Fitting an antibody to a DUF5710 domain

How does an antibody hold a surface that mixes exposed hydrocarbon with charge? Our target, an archaeal DUF5710 domain-containing protein, poses that problem. Its helices present leucines beside acidic and basic side chains, while neighboring loops offer backbone groups that can take hydrogen bonds.

Here is the target: MTLNYKKSENIFVLKCSFSEKNQAKDTGFHWNPTKKWWWTKNVESASLFSGYANDATLEYLVEELKKIQKNRGF

And here is the starting antibody Fv: VH: EVQLVESGGGVVQPGRSLRLSCAASEFTIESRDLHWVRQAPGKGLEWVALIQGVLNKQYYADSVKGRFTISRDNSKNTLYLQMNSLRAEDTAVYYCARIIRGSFPEYYAKAVWGQGTTVTVSS VL: EIVMTQSPAFMSATPGDKVNISCKASQDINRHLNWYQQKPGEAAIFIIQEASNLVPGISPRFSGSGYGTDFTLTINNIESEDAAYYFCLQVNNNLFTFGGGTKVEIK

The predicted pose of the binder on its target:
């Protein structure tokens, strides 16, 4: 399982096996049948898989979560 | 080089508390999965706790749940294990560890363990 | 809880031997299994990622195989420096579990 942020499309892509599909589906990822990947724009959903992220994706998640938390915690 | 250095071990009586620290260098602990693992004398490895990802979700082995608390201070780049209600069976060397799950070969060398700190719970 | 059963608990090998260490999961963990080497008095060293991926810098004499519930660590052409404890770790979920370990001695 890997989590990658695709900057060109502004989405998070979760690559997983067919046996892992329910982990993606139950957390709000959407199946793209053409690209054959699970995707979301939701930062909080993607953050549940931050343990599978590369450093670039992880840095982006951290920055976006800080913005969300700052907007909520005034 | 990436390093994890544990401290705070010692000899304590049953029912007492200890707080272990793990100082990280050459990487930032914020948002990264960090673990405590222990090894009793002459025994195998036992996973203890995880602080997971950007949301700081906490997971515990059944043997320590309700007694131990994993936490981190990002400003000090330090992981903690608060151990309450200590028992003789908690006697072990405690390691902090970075365990990598993604298929990113550039991170495999960053999957380091500390040298450990010894906790002895004895009356 | 996912129980990891590792066998044998102990083995003795001669230099040049091929050694196999088994790790069996109580439920399907896909390929989400790591292998570690631990020498006495030292922290564990990461050797195999996701059942079969050799960690950079680890000798190619080490290999891993398996999927689902049955996994094997193989040490080809074993050398005296390979004397250690070997542990599997399931990483399929957030409640990690180690195998009981295998002590390998070289004669």
């Amino acid at each position: 399982m890997t989590l990658n942020y695709k900057k060109s499309e502004n989405i998070f892509v979760l690559k997983c096996s067919f046996s892992e599909k329910n982990q993606a589906k139950d957390t709000g990822f959407h199946w793209n049948p053409t690209k054959k990947w699970w995707w979301t724009k939701n930062v909080e959903s993607a953050s549940l898989f931050s343990g599978y992220a590369n450093d670039a994706t992880l840095e982006y998640l951290v920055e976006e979560l800080k913005k969300i938390q700052k907007n909520r915690g005034f | 080089e990436v390093q994890l250095v544990e401290s705070g071990g010692g000899v304590v009586q049953p029912g007492r508390s200890l707080r272990l620290s793990c100082a990280a260098s050459e990487f930032t602990i914020e948002s990264r999965d960090l673990h405590w693992v222990r090894q009793a004398p002459g025994k195998g490895l036992e996973w203890v706790a995880l602080i997971q990802g950007v949301l700081n979700k906490q997971y515990y082995a059944d043997s320590v749940k309700g007694r131990f608390t994993i936490s981190r201070d990002n400003s000090k780049n330090t992981l903690y294990l608060q151990m309450n209600s200590l028992r003789a069976e908690d006697t072990a060397v405690y390691y902090c560890a970075r365990i990598i799950r993604g298929s990113f070969p550039e991170y495999y060398a960053k999957a380091v363990w500390g040298q450990g700190t010894t906790v002895t719970v004895s009356s | 809880e996912i129980v990891m059963t590792q066998s044998p608990a102990f083995m003795s090998a001669t230099p040049g031997d091929k050694v196999n260490i088994s790790c069996k999961a109580s439920q399907d963990i896909n390929r989400h299994l790591n292998w570690y080497q631990q020498k006495p008095g030292e922290a564990a060293i990461f050797i195999i990622q996701e059942a079969s991926n050799l960690v950079p810098g680890i000798s190619p004499r080490f290999s891993g195989s398996g999927y689902g519930t049955d996994f094997t660590l193989t040490i080809n052409n074993i050398e005296s420096e390979d004397a250690a404890y070997y542990f599997c770790l399931q990483v399929n979920n957030n409640l990690f579990t180690f195998g009981g370990g295998t002590k390998v001695e070289i004669k």

Numbering runs sequentially along each chain. All structures and outcomes here are predicted by models, and none has been checked by experiment. Each candidate is built on the current lead and compared with it.

We begin with heavy-chain G102->S, in CDR-H3, where glycine only grazes target M1, G51 and Y52. The calculation favors the mutation. Serine rests against Y52 and hydrogen-bonds to its backbone, while neighboring heavy-chain S103 gains hydrogen bonds to the backbone of target M1. A less flexible residue may help settle the loop. This becomes the current lead.

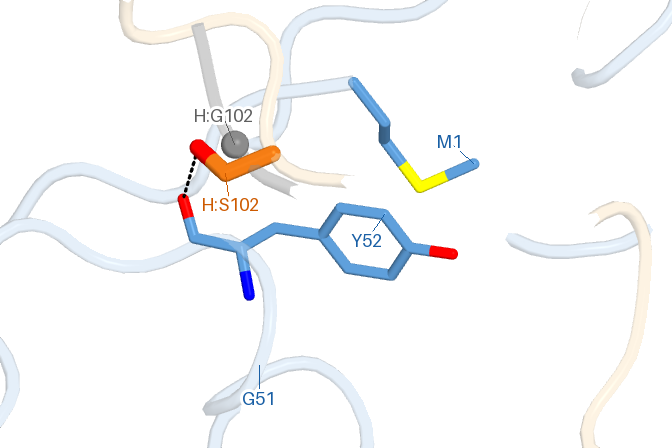
Heavy-chain G102->S beside target M1, G51 and Y52, with the old side chain gray, the new one orange and target residues blue. Each close-up shows one of several predicted models, with close polar atoms joined by dashes; the discussion ignores those that don't recur across predictions.

The next candidate combines heavy-chain K57->I, F104->S and Y107->N. K57, in CDR-H2, lies against target L48. In CDR-H3, F104 covers target T2, N4 and Y52 through N54, while Y107 touches N54 and hydrogen-bonds to D55. The calculation is essentially indifferent, and the lead stays. All three replacements merely brush the target, but heavy-chain E30 gains contact with target V62 and a salt bridge to K66. Perhaps that compensates, or perhaps the rings contribute little.

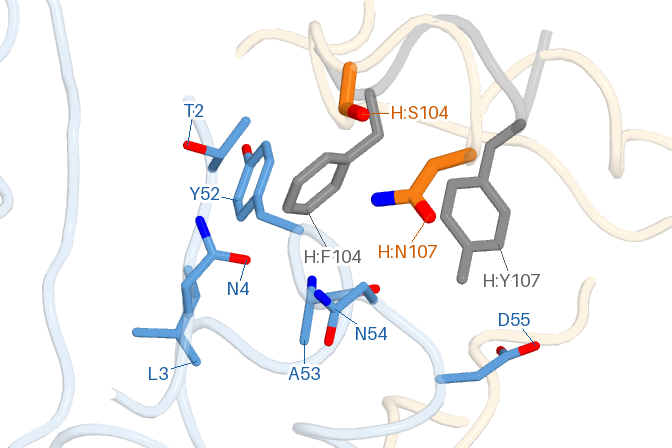
Heavy-chain F104->S and Y107->N near target T2, N4 and Y52 through D55.

Now take heavy-chain R101->H, where the CDR-H3 arginine leans on target Y52. This candidate is disfavored. Histidine keeps that contact and hydrogen-bonds to the backbone of target G51, but heavy-chain S103 loses its backbone pairing with M1, and light-chain N30 its hydrogen bond to target S19. The shorter, stiffer side chain may shift how the antibody sits.

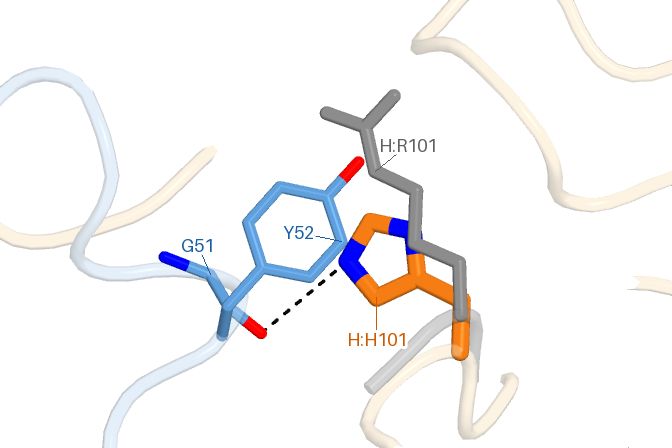
Heavy-chain R101->H with target G51 and Y52.

Another candidate makes heavy-chain R101->S, F104->L and Y107->I, replacing the arginine on target Y52 and the rings around N54. The calculation disfavors the combination and finds no reliable docking arrangement. Losing arginine could matter, as the histidine result suggests, but we cannot separate these mutations.

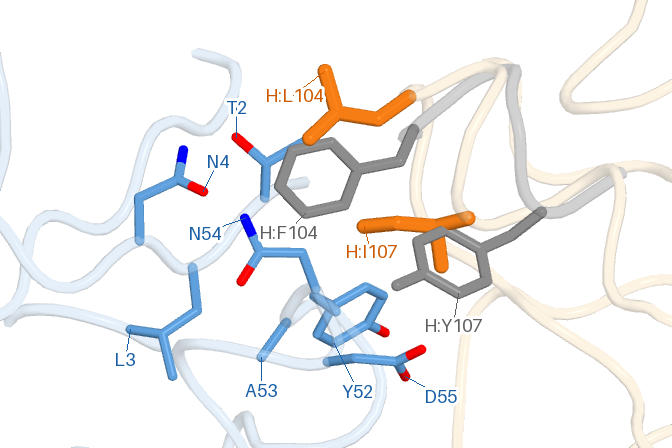
Heavy-chain F104->L and Y107->I near target T2, N4 and Y52 through D55.

In CDR-H2, heavy-chain G53->Y replaces a glycine that just reaches target S50. The mutation is disfavored, and the model cannot place the antibody with confidence. There may be no room for a ring, or the loop may need glycine's backbone freedom.

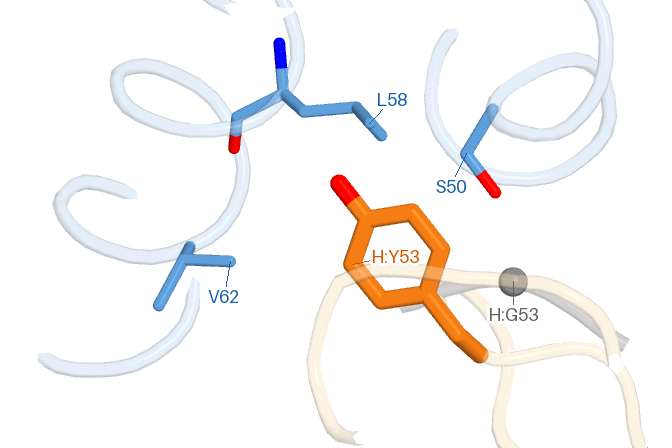
Heavy-chain G53->Y laid onto the earlier design's pose, with target S50, L58 and V62.

Heavy-chain D33->S changes a CDR-H1 aspartate that has only glancing contact with target G51. The calculation disfavors it. No dependable pose emerges, which such a faint contact does not explain.

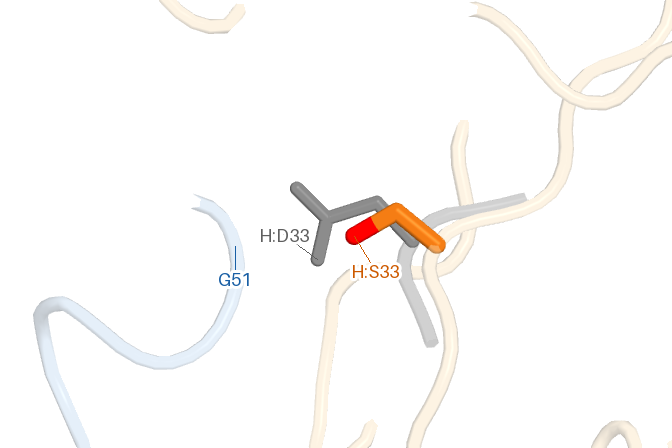
Heavy-chain D33->S next to target G51.

What about heavy-chain D33->L, at the same spot by target G51? It is disfavored too, again with the docking uncertain. Since neither a small polar residue nor a hydrophobic one substitutes, the carboxylate itself may matter, perhaps by organizing the antibody's loops. We keep aspartate.

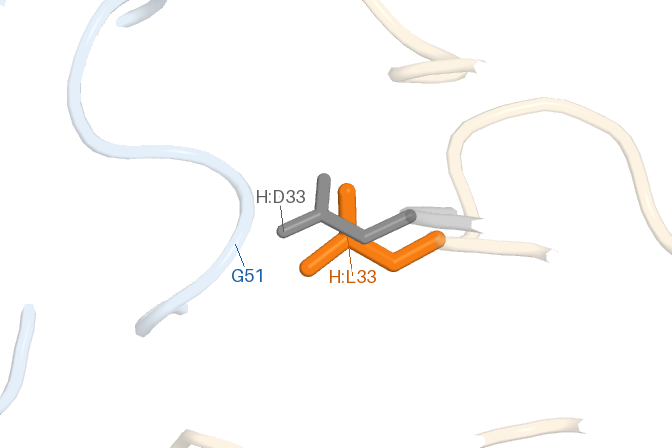
Heavy-chain D33->L next to target G51.

Heavy-chain L55->T shortens a CDR-H2 residue nestled against target S47, L48 and L65. The result is roughly a tie, so the lead is unchanged. Threonine retains only S47, and heavy-chain V54 loses its hydrogen bond to target S50 and its contact with L65. Heavy-chain E30 gains the salt bridge to target K66, possibly offsetting these losses.

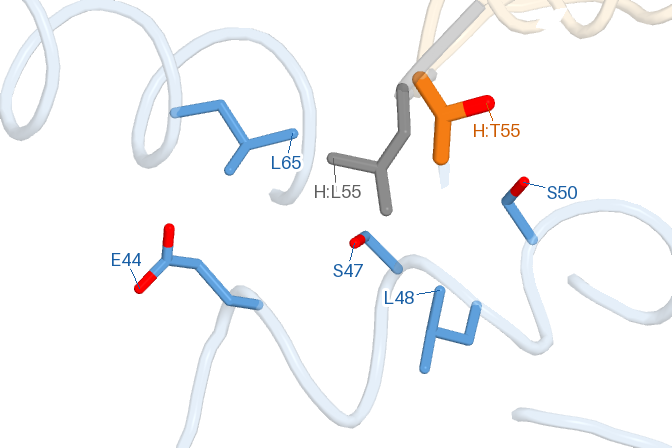
Heavy-chain L55->T among target S47, L48, S50 and L65.

Back in CDR-H3, heavy-chain S103->F replaces the serine that hydrogen-bonds to the backbone of target M1. This is disfavored by the calculation, which yields no trustworthy pose. A bulky ring probably obstructs the close approach to the target's N-terminus.

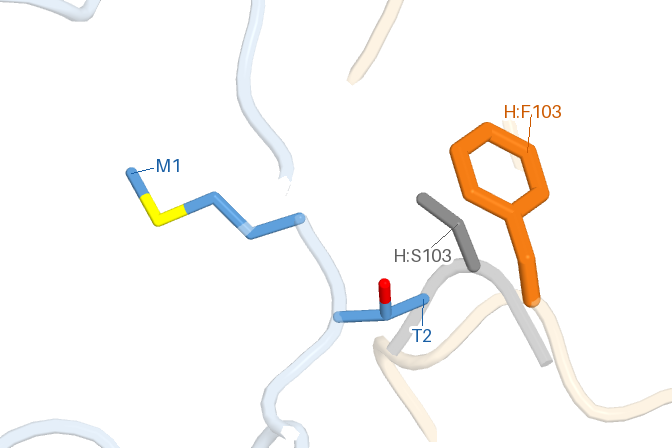
Heavy-chain S103->F by target M1 and T2.

We move to light-chain N30->Y, in CDR-L1, where asparagine hydrogen-bonds to target S19. The calculation favors this candidate. Tyrosine lies across target S19, E20 and Q23, and its broad face plausibly covers that helix better. Elsewhere, heavy-chain E30 pairs with target K66, although heavy-chain V54 loses contacts. We carry the tyrosine forward.

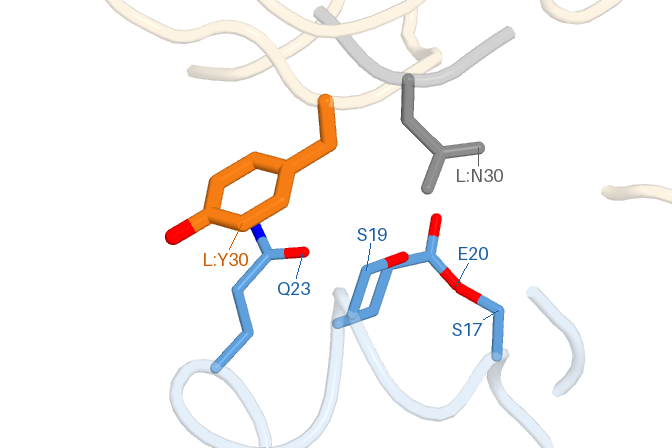
Light-chain N30->Y with target S17, S19, E20 and Q23.

Heavy-chain Y107->D replaces the ring that touches target N54 and hydrogen-bonds to D55. It is favored, and becomes the current lead. Aspartate scarcely reaches target A53 and N54, and it brings negative charge near D55, so its own contacts do not explain the gain. The benefit may be indirect, since heavy-chain K110 now presses against D55 and heavy-chain E30 against target V62.

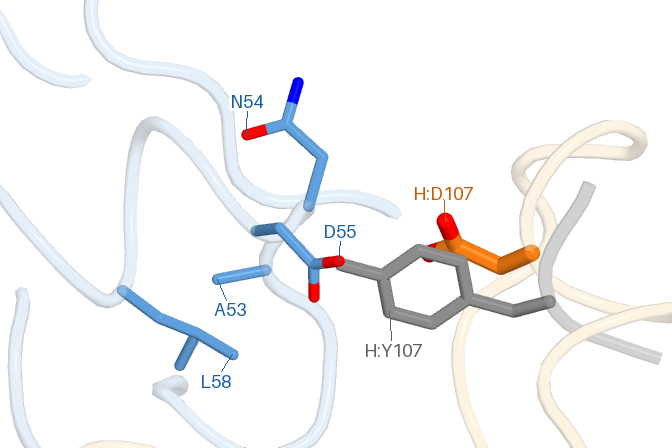
Heavy-chain Y107->D near target A53, N54, D55 and L58.

Now consider heavy-chain E30->L, R98->Q and S102->A together. E30 touches target V62 and pairs with K66, R98 forms a salt bridge with target D55, and S102 rests on Y52. The calculation strongly disfavors this candidate. Alanine still meets Y52, but leucine and glutamine make no lasting target contact, and heavy-chain D107 ends up close to the like charge of D55. Lost charge pairing is a likely cause, though no mutation is isolated.

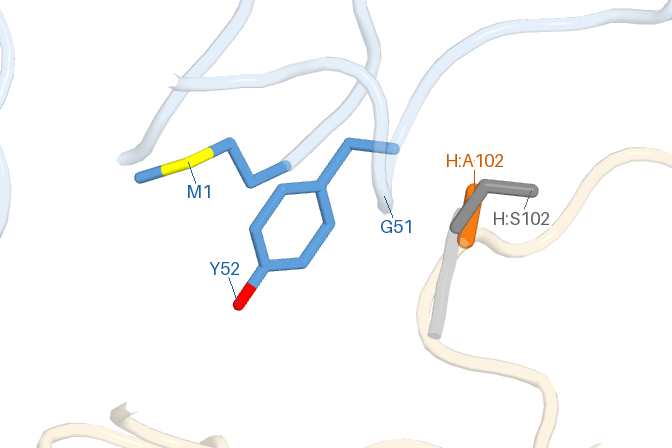
Heavy-chain S102->A with target M1, G51 and Y52.

Heavy-chain S103->P returns us to the serine bonded to target M1. This mutation is heavily disfavored. Proline touches target T2, but the hydrogen bonds to M1 are gone. Proline has neither a backbone NH nor a hydroxyl. Together with the phenylalanine result, this suggests that the position needs a small residue able to donate hydrogen bonds.

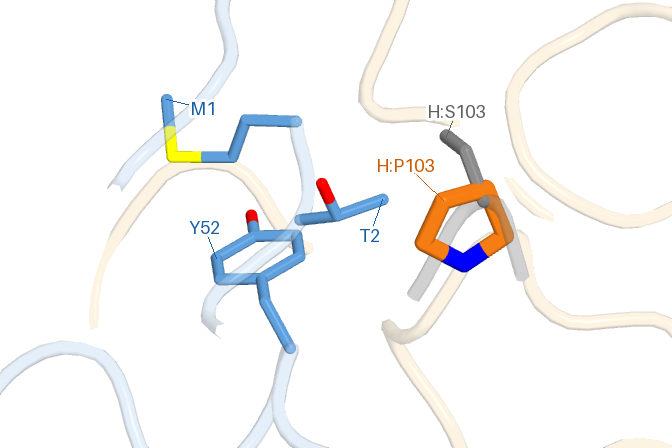
Heavy-chain S103->P near target M1, T2 and Y52.

Heavy-chain L55->F enlarges the leucine that, in the current lead, contacts target S47 and L48. The calculation disfavors it by a wide margin. The ring meets target L65 instead, while heavy-chain E30 loses contact with target V62 and heavy-chain R32 its salt bridge to target E59. Since threonine is tolerated, excess bulk may be displacing the neighboring loop.

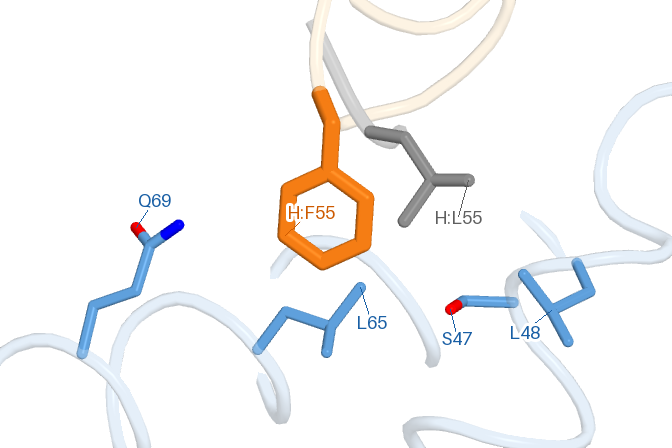
Heavy-chain L55->F among target S47, L48, L65 and Q69.

Next come heavy-chain R32->K and F104->N, with light-chain N53->T. R32, in CDR-H1, forms salt bridges with target D55 and E59, and F104 lies against target T2, L3, A53 and N54. Light-chain N53, in CDR-L2, has no persistent target contact. The combination is favored and becomes the current lead. Lysine and asparagine only skim the target, threonine stays clear, and heavy-chain D107 gains contact with target N54. These contacts hardly explain the improvement, and we cannot credit any single mutation.

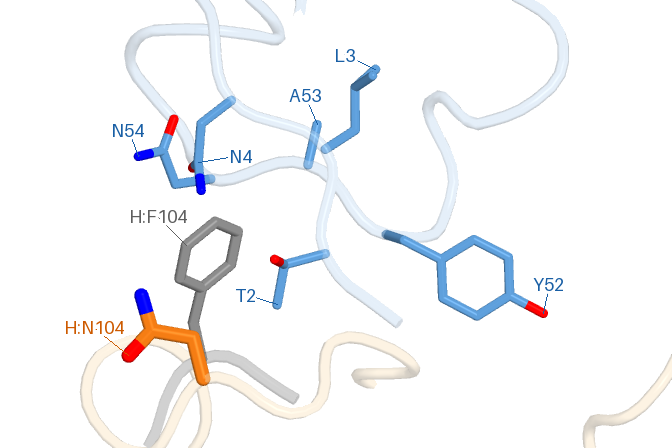
Heavy-chain F104->N near target T2, L3, N4 and Y52 through N54.

That lead is the best design overall. It carries heavy-chain R32->K, G102->S, F104->N and Y107->D, plus light-chain N30->Y and N53->T. The calculation strongly favors it over the start and models its interface with confidence.

Here is its sequence: VH: EVQLVESGGGVVQPGRSLRLSCAASEFTIESKDLHWVRQAPGKGLEWVALIQGVLNKQYYADSVKGRFTISRDNSKNTLYLQMNSLRAEDTAVYYCARIIRSSNPEDYAKAVWGQGTTVTVSS VL: EIVMTQSPAFMSATPGDKVNISCKASQDIYRHLNWYQQKPGEAAIFIIQEASTLVPGISPRFSGSGYGTDFTLTINNIESEDAAYYFCLQVNNNLFTFGGGTKVEIK

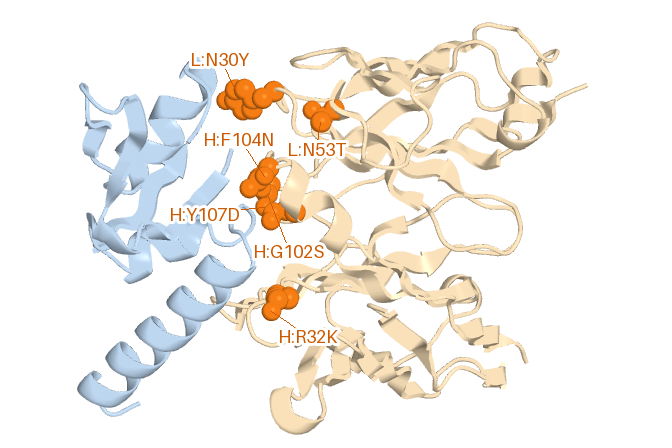
The whole final complex, with the target pale blue, the antibody pale orange and side chains that differ from the start as orange spheres.

So what does this target want? The predictions favor small, hydrogen-bonding serines at heavy-chain 102 and 103, against target Y52 and M1, with heavy-chain R101 alongside Y52. They favor complementary charges, with heavy-chain R98 and K110 at target D55 and heavy-chain E30 at target K66. Modest side chains cover the hydrophobic helical surface: heavy-chain S31 and V54 by target L58 and V62, and heavy-chain L55 by target L48. An aromatic ring suits light-chain 30, over target S19, supported by hydrogen bonds from light-chain Y67 to S19 and light-chain H32 to target E20.

The rings at heavy-chain 104 and 107 appear dispensable, and the favored design has short polar residues there. The predictions argue against replacing heavy-chain D33, against bulky rings at heavy-chain 53, 55 and 103, and against proline where the antibody's backbone meets the target's N-terminus.